Engineer: One isoleucine on a strand of the target meets loops from both chains of the starting antibody Fv. The target is the molybdopterin synthase sulfur carrier subunit from Dacini, possibly just one domain of it.

Target: MSCVAEDNLVEVKVLFFAKAREISGLSSTTFITEQHIHVSKLLNQICQKFAVDSIRDSCVIAINECYCDNLVNLQEGDEVAIIPAISGG

Starting Fv: VH: EVQLVESGGALVQPGRSLRLSCAASGFTFNNYSMHWVRQAPGKGLEWVSGISSSGSSTGYADSVKGRFTISRDNAKNSLYLQVNSLRAEDTALYYCVKTKRFIDIIDQEPDYEAYWGQGTLVTVSS VL: DIVMTQFPLSLPVTPGEPASISCRSSQSLQRFSRFNALDWYLQKPGQSPQLLIYLASNRASGVPDRFSGSGSGTDFTLKISRVEAEDVGVYYCMQSLSGSTFGQGTRLEIK

This is the structural model for those sequences.
């Protein structure tokens, strides 16, 4: 049974790049999360689920190819890229 | 032990009102969505209304919109249904139901619990 | 409201035989890429309903593995691999995508 408003969750597509791809073993996946969420919380959730906590502090999130560092309003199917810092080579 | 105890059902004339109550114990009431589901004698189940754990969201079946009002008092662990302008077709056993339906964000796995009381009987007859 | 239609409405079964109950919704119950908001309940004679299956295919706690659910979108099936006498009662499918709506019920009886 459902309450009228169970629309606090959305499903996004997570893209893992560079070291995040290597550590997670995934190039992409789906992830269900809160529609209205701070980017730091979203990064924490994804890193915890996909075991990339070791590089979390060096990663940034891009949503639909735009870098974000604050509160966001996610839409169904948004692309959330996990992009670690790149070191030379 | 989880308990849901409904009360307030009665025999009433059409057009009258009743207030149904459900007393909850044995669980953390404010973590659960609550619902009323009714069953007319010898008939199937009909969802009537639901209310979110905080009480901030409510929903109603089309058959009761504008006549019934769901509410909860989390300090008293109680669920209510104000049933107004009663009709013969509202005659039913009214169940209190607790549910918790989540997707665990970290595990991405669904979790669902549902528990039903024994019901309180509303009979609408002239 | 989303309309839920069950068939058959009456299902006599010989003990030990399989049983299958179909449920169709008037609109897709898909939520996210892999979930369908369709639950199955059993109401045994004289009892309150009990949850059997949630989100189309997940067995509730304590439900025997002879019960299984399947389907997606608008078409769903509950199967009992080997019916036992304790399985008699009325089976309801229920959508939980928007409010809730029950099917008409399928009465399972031992013949």
């Amino acid at each position: 049974m459902s309450c009228v408003a169970e629309d606090n969750l959305v499903e996004v597509k997570v893209l893992f790049f560079a070291k995040a791809r290597e550590i997670s073993g995934l190039s992409s996946t789906t992830f269900i999360t809160e529609q209205h969420i701070h980017v730091s919380k979203l990064l924490n959730q994804i890193c915890q689920k996909f075991a990339v906590d070791s590089i979390r502090d060096s990663c940034v999130i891009a949503i639909n190819e735009c870098y974000c560092d604050n509160l966001v309003n996610l839409q169904e199917g948004d692309e959330v890229a996990i992009i670690p810092a790149i070191s030379g080579g | 032990e989880v308990q849901l105890v409904e009360s307030g059902g009665a025999l009433v004339q059409p057009g009258r009102s009743l207030r149904l109550s459900c007393a909850a114990s044995g669980f953390t009431f404010n973590n659960y969505s609550m619902h009323w589901v009714r069953q007319a004698p010898g008939k199937g189940l009909e969802w009537v209304s639901g209310i979110s754990s905080s009480g901030s969201s409510t929903g109603y079946a089309d058959s009761v919109k504008g006549r019934f009002t769901i509410s909860r008092d989390n300090a008293k662990n109680s669920l209510y249904l104000q049933v107004n302008s009663l009709r013969a077709e509202d005659t039913a056993l009214y169940y209190c139901v607790k549910t918790k339906r989540f997707i665990d964000i970290i595990d991405q796995e669904p979790d669902y619990e549902a528990y039903w009381g024994q019901g309180t009987l509303v009979t609408v007859s002239s | 409201d989303i309309v839920m239609t069950q068939f058959p409405l009456s299902l006599p079964v010989t003990p030990g035989e399989p049983a299958s109950i179909s449920c169709r919704s008037s609109q897709s119950l898909q939520r996210f890429s892999r979930f369908n908001a369709l639950d199955w309940y059993l109401q045994k004679p004289g009892q309150s309903p009990q949850l059997l299956i949630y989100l189309a295919s997940n067995r509730a706690s304590g439900v025997p593995d002879r019960f299984s659910g399947s389907g997606s979108g608008t078409d769903f099936t509950l199967k009992i691999s080997r019916v036992e006498a304790e399985d008699v009662g009325v089976y309801y499918c229920m959508q939980s995508l928007s409010g809730s709506t029950f099917g008409q019920g399928t009465r399972l009886e031992i013949k």

Analyst: That isoleucine is target I32. Numbering runs sequentially along each chain, with HC for heavy and LC for light. Structures and outcomes alike come from computer prediction, with nothing measured in a lab.

Engineer: How does the HC H35L mutant bind compared with the starting design, our baseline?

Analyst: Far more weakly, by prediction. HC H35, in CDR-H1, lies against target M1 and S2. Leucine lacks its flat, polar ring, which may matter, but the mutant has no reliable pose to show why.

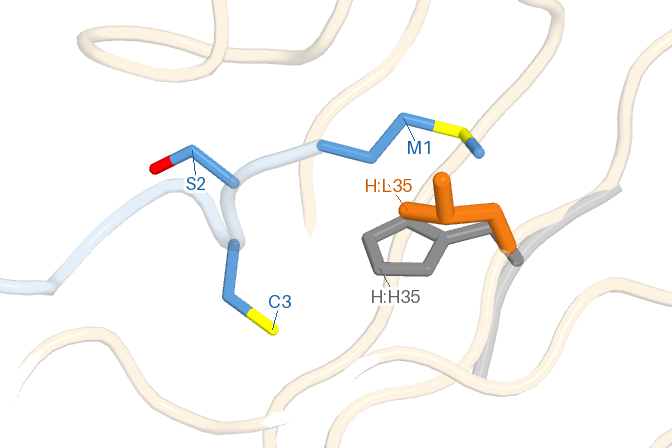
HC H35L laid onto the baseline pose near target M1, S2 and C3, with the old side chain gray, the new one orange and target residues blue. Each close-up shows one of several predicted models, with close polar atoms joined by dashes; some don't hold up in repeat predictions, and the text doesn't count them.

Engineer: Does LC F32W make the binder less effective?

Analyst: Yes, far less in the prediction. LC F32, in CDR-L1, rests on target L9, V10, E11, I32 and E76. With tryptophan, no convincing arrangement emerges, so the larger ring may be hard to accommodate in this particular baseline.

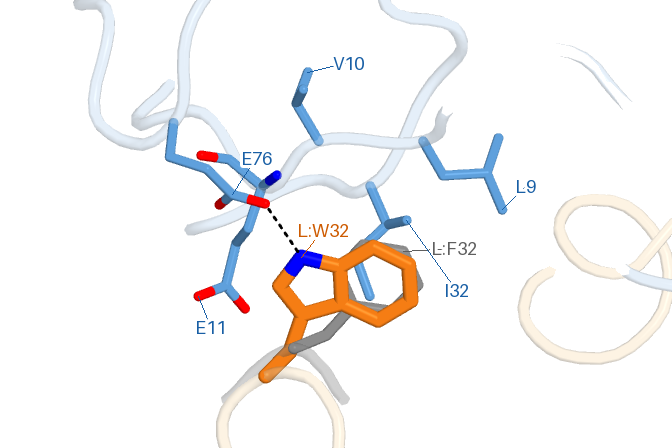
LC F32W with target L9, V10, E11, I32 and E76.

Engineer: Does LC S33Y enhance affinity?

Analyst: No, predicted affinity is greatly diminished. LC S33, also in CDR-L1, hydrogen-bonds to target E11 through both backbone and side chain. The mutant's placement is uncertain, but tyrosine probably holds its hydroxyl too far out to replace serine's.

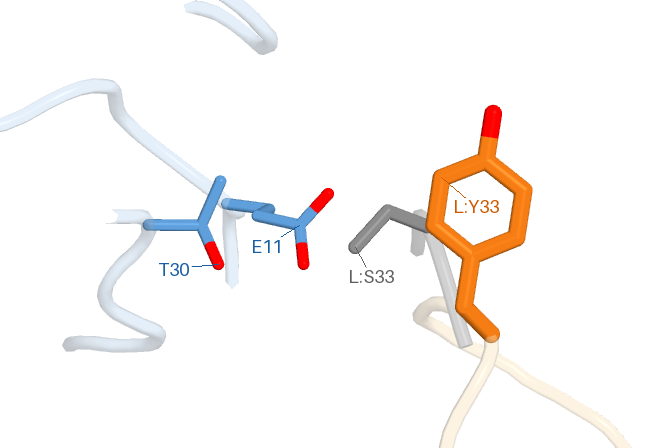
LC S33Y with target E11 and T30.

Engineer: Does LC A37K weaken or strengthen the grip?

Analyst: It strengthens the modelled grip, and becomes the baseline. The CDR-L1 alanine has no steady target contact, whereas lysine reaches target E6 and forms a salt bridge, the likely source of the gain. The pose shifts too: HC F102 meets target C3, while HC H35, V37 and W47 release target M1.

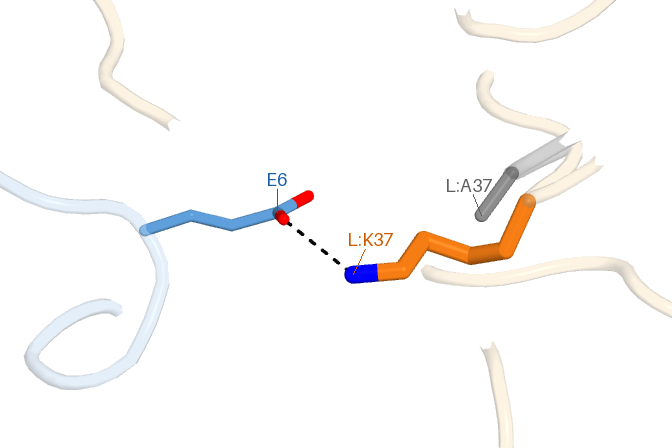
LC A37K with target E6.

Engineer: Good or bad for binding: LC F35M?

Analyst: Very bad, the prediction says. LC F35, in CDR-L1, presses on target I32, while methionine keeps no lasting contact. The pose shifts, restoring those M1 contacts and separating HC F102 from target C3. A rigid ring seems to cover the isoleucine better than a flexible chain.

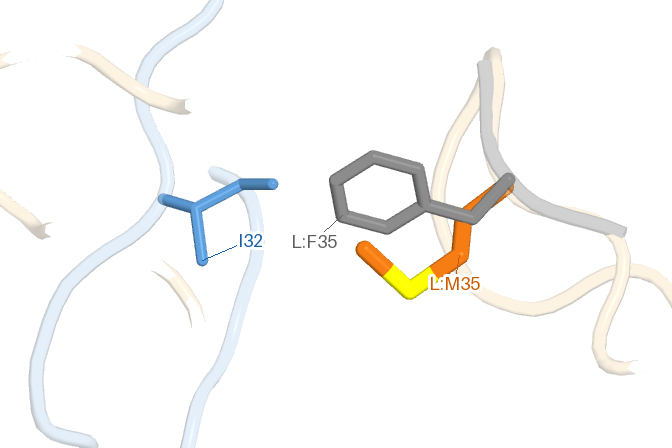
LC F35M with target I32.

Engineer: Does HC Q108L weaken binding?

Analyst: Yes, predicted binding falls sharply. HC Q108, in CDR-H3, fits against target F31, I32 and K49 and hydrogen-bonds to the I32 backbone. Leucine's side chain cannot make that bond, which may be why no dependable pose appears.

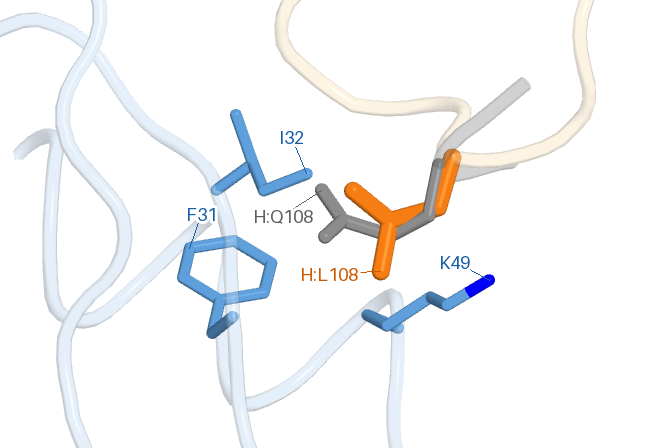
HC Q108L with target F31, I32 and K49.

Engineer: How does LC F32H compare with the baseline?

Analyst: It is expected to bind much more weakly. Histidine keeps phenylalanine's contacts with target V10, E11 and I32 and adds a hydrogen bond to E76, but loses L9. The bond apparently cannot compensate for a smaller, more polar ring on this partly hydrophobic patch.

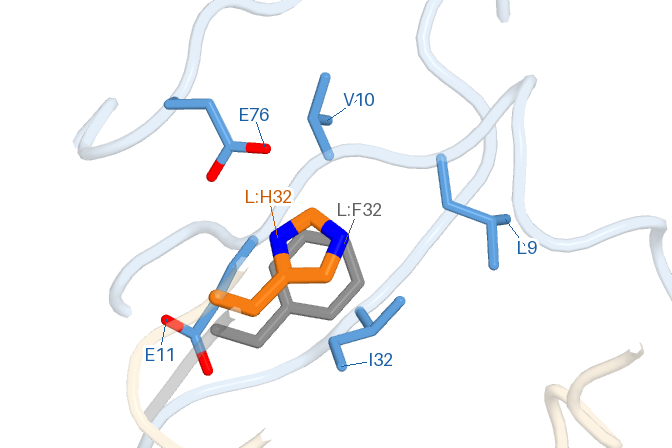
LC F32H with target L9, V10, E11, I32 and E76.

Engineer: Is the binder less effective with HC D107W?

Analyst: Yes, it is modelled as far less effective. The CDR-H3 aspartate only grazes target K49. Tryptophan lies on target F31, I32, T33 and Q45 and hydrogen-bonds to the I32 backbone, but in a different pose. Those contacts come at the expense of the baseline arrangement, so they cannot simply be added to it.

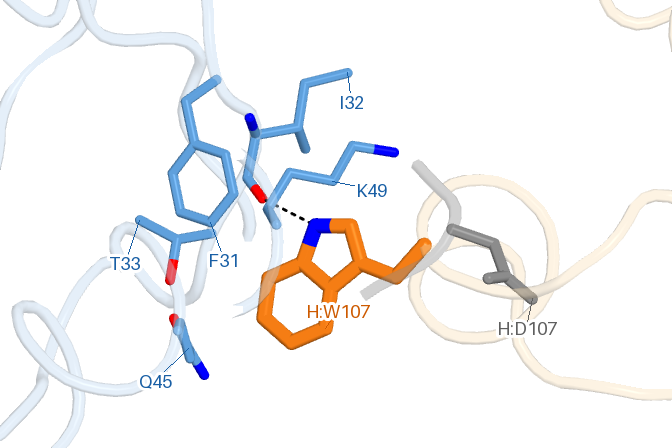
HC D107W with target F31, I32, T33, Q45 and K49.

Engineer: Is affinity enhanced with LC R31E?

Analyst: No, computed affinity drops steeply. LC R31, in CDR-L1, forms a salt bridge with target E76. Glutamate removes the positive charge and could repel that partner, though the mutant's pose is too uncertain to confirm it.

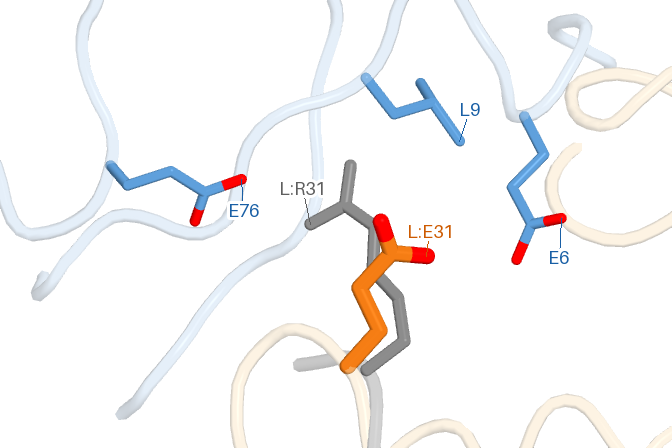
LC R31E laid onto the baseline pose near target E6, L9 and E76.

Engineer: What does LC K37W do to the grip?

Analyst: It weakens the predicted grip. Tryptophan gives up the salt bridge with target E6 and merely brushes D7. The pose shifts, with HC H35, V37 and W47 back on target M1 and HC F102 off C3. Together with the alanine result, this suggests that charge matters here more than bulk.

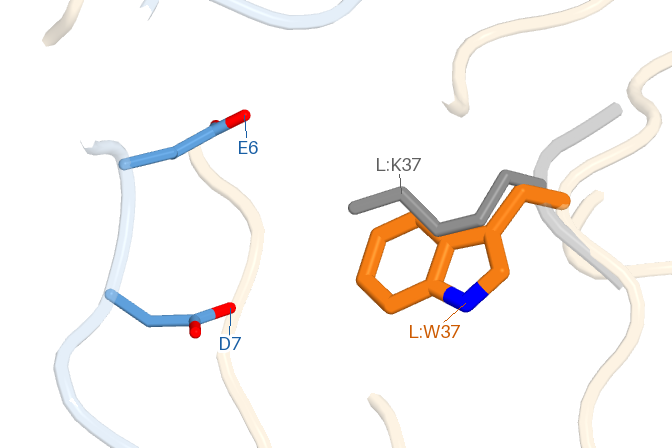
LC K37W with target E6 and D7.

Engineer: Is LC F32N good or bad for binding?

Analyst: Very bad, as computed, and no trustworthy pose remains. Asparagine is small and polar, so it probably cannot cover target L9, V10 and I32 as phenylalanine does.

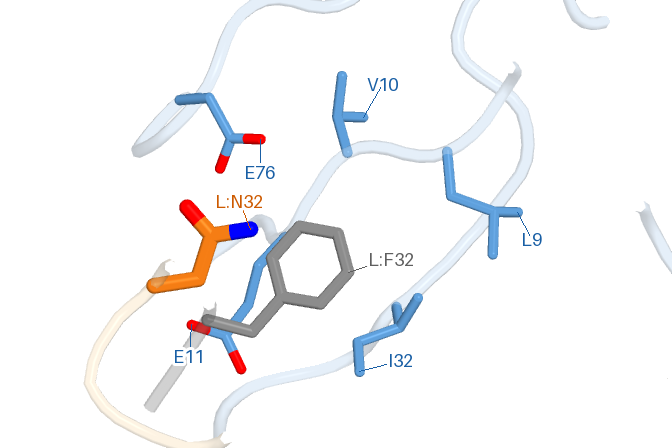
LC F32N laid onto the baseline pose near target L9, V10, E11, I32 and E76.

Engineer: Does LC F32W weaken binding now that the baseline carries LC K37?

Analyst: No, it strengthens predicted binding and joins the baseline. Tryptophan keeps the packing on target L9, V10, E11 and I32 and hydrogen-bonds to E76, offering histidine's bond without losing L9. Elsewhere, HC I105 reaches target L9, HC Y112 meets E6, and LC S33 bonds to T30. This same replacement fares very poorly alongside LC A37, so the pose that comes with lysine may be what accommodates the larger ring.

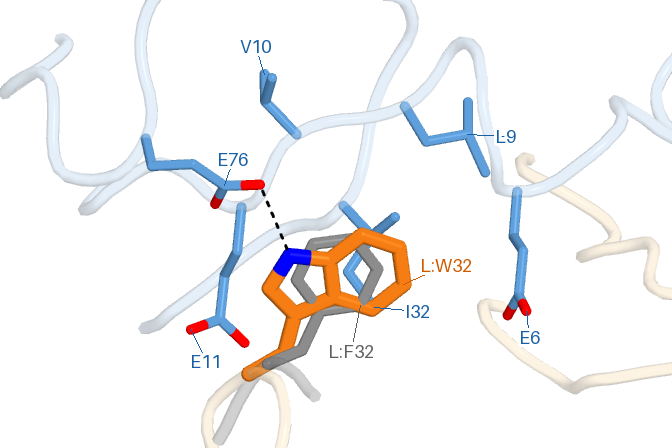
LC F32W with target E6, L9, V10, E11, I32 and E76.

Engineer: How does HC I103G bind relative to that baseline?

Analyst: Far more weakly, by prediction, with no settled pose. HC I103, in CDR-H3, pairs its backbone with that of target V4 and nestles against E6, L9 and I32. Glycine removes the side chain and may also leave the loop too flexible to hold that pairing.

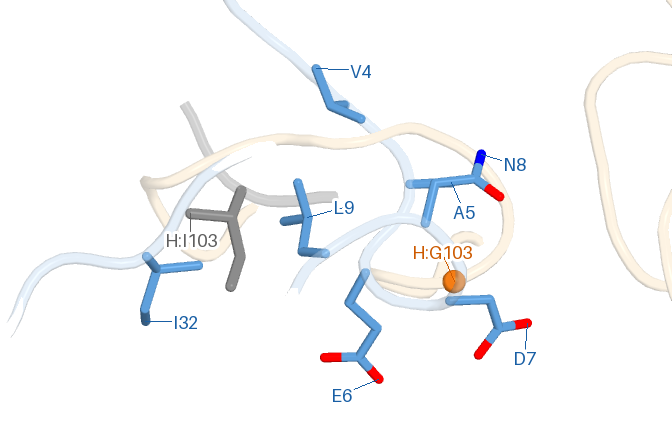
HC I103G laid onto the baseline pose near target V4, A5, E6, D7, N8, L9 and I32.

Engineer: Does HC I105Y reduce the binder's effectiveness?

Analyst: Yes, greatly, in the model. This CDR-H3 isoleucine pairs with the backbone of target S2 and touches V4, L9, F31, T33 and Q45. Tyrosine keeps F31 and Q45 and bonds to Q48, but loses the rest. As the pose shifts, HC I106 gains target K49, while HC R101 loses its backbone bond to E6 and HC F102 leaves V4 and A5. The ring seems too bulky for that fit.

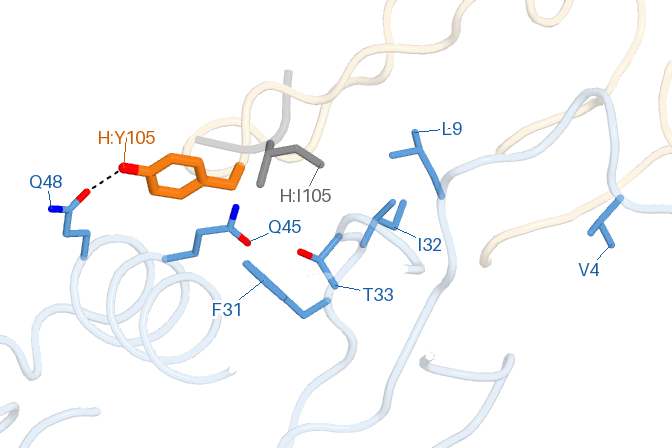
HC I105Y with target V4, L9, F31, I32, T33, Q45 and Q48.

Engineer: Does HC I106T improve affinity?

Analyst: No, expected affinity is much lower. The isoleucine, next along CDR-H3, contacts target S2 and Q48, whereas threonine makes only a backbone hydrogen bond to K49. The pose shifts, bringing HC S33 to target E6 and HC H35 to M1, and the same HC R101 and F102 contacts vanish. The larger nonpolar side chain may help keep the loop aligned.

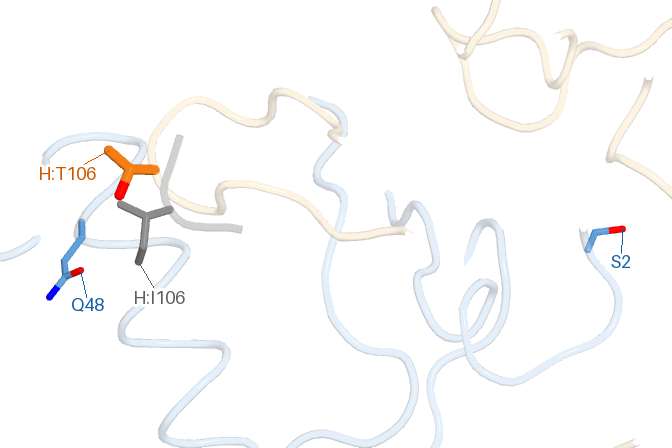
HC I106T with target S2 and Q48.

Engineer: Does LC R31N loosen or tighten the grip?

Analyst: It loosens the predicted grip severely, leaving no credible pose. In this baseline, arginine only skims target E6, L9 and E76, so direct contacts explain little. Since glutamate also fares poorly here, positive charge near these acidic residues may be what counts.

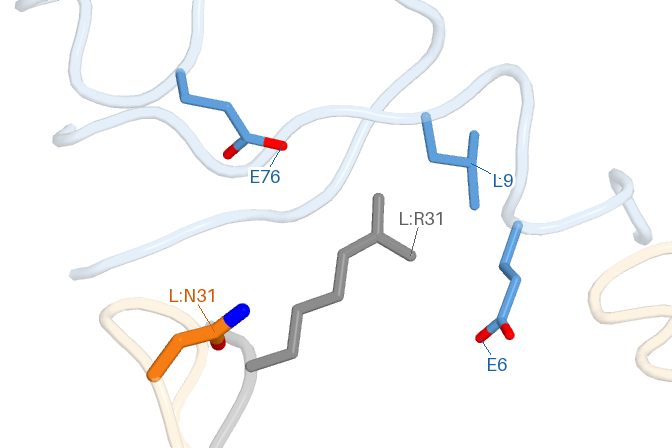
LC R31N laid onto the baseline pose near target E6, L9 and E76.

Engineer: Which design comes out best overall?

Analyst: The one carrying LC F32W/A37K. It is predicted to bind far better than the start, with a confidently modelled interface.

Final Fv: VH: EVQLVESGGALVQPGRSLRLSCAASGFTFNNYSMHWVRQAPGKGLEWVSGISSSGSSTGYADSVKGRFTISRDNAKNSLYLQVNSLRAEDTALYYCVKTKRFIDIIDQEPDYEAYWGQGTLVTVSS VL: DIVMTQFPLSLPVTPGEPASISCRSSQSLQRWSRFNKLDWYLQKPGQSPQLLIYLASNRASGVPDRFSGSGSGTDFTLKISRVEAEDVGVYYCMQSLSGSTFGQGTRLEIK

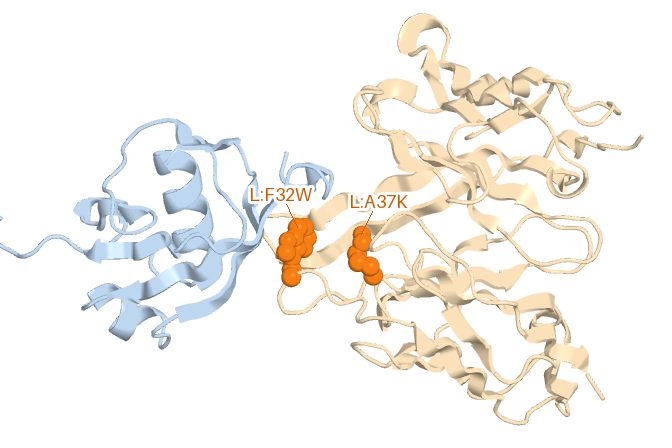
The whole final complex, with the target pale blue, the binder pale orange and the side chains that differ from the start as orange spheres.

Engineer: What does this target want from a binder?

Analyst: The predictions favor a CDR-H3 that runs along the target's N-terminal stretch, with the backbones of HC R101, I103 and I105 bonded to target E6, V4 and S2. They favor isoleucine at HC 103, 105 and 106 for packing, and glutamine at HC 108 to bond with the target I32 backbone.

In CDR-L1, they favor lysine at LC 37 facing target E6, arginine at LC 31 near the acidic residues, a small hydroxyl at LC 33 for E11 and T30, and phenylalanine at LC 35 on I32. LC 32 suits a large aromatic, with tryptophan preferred only once LC K37 is present.

They argue against losing those positive charges, shrinking the hydrophobic side chains, or putting big rings at LC 33, HC 105 or HC 107. A new contact does not appear to pay when it displaces the fit around it.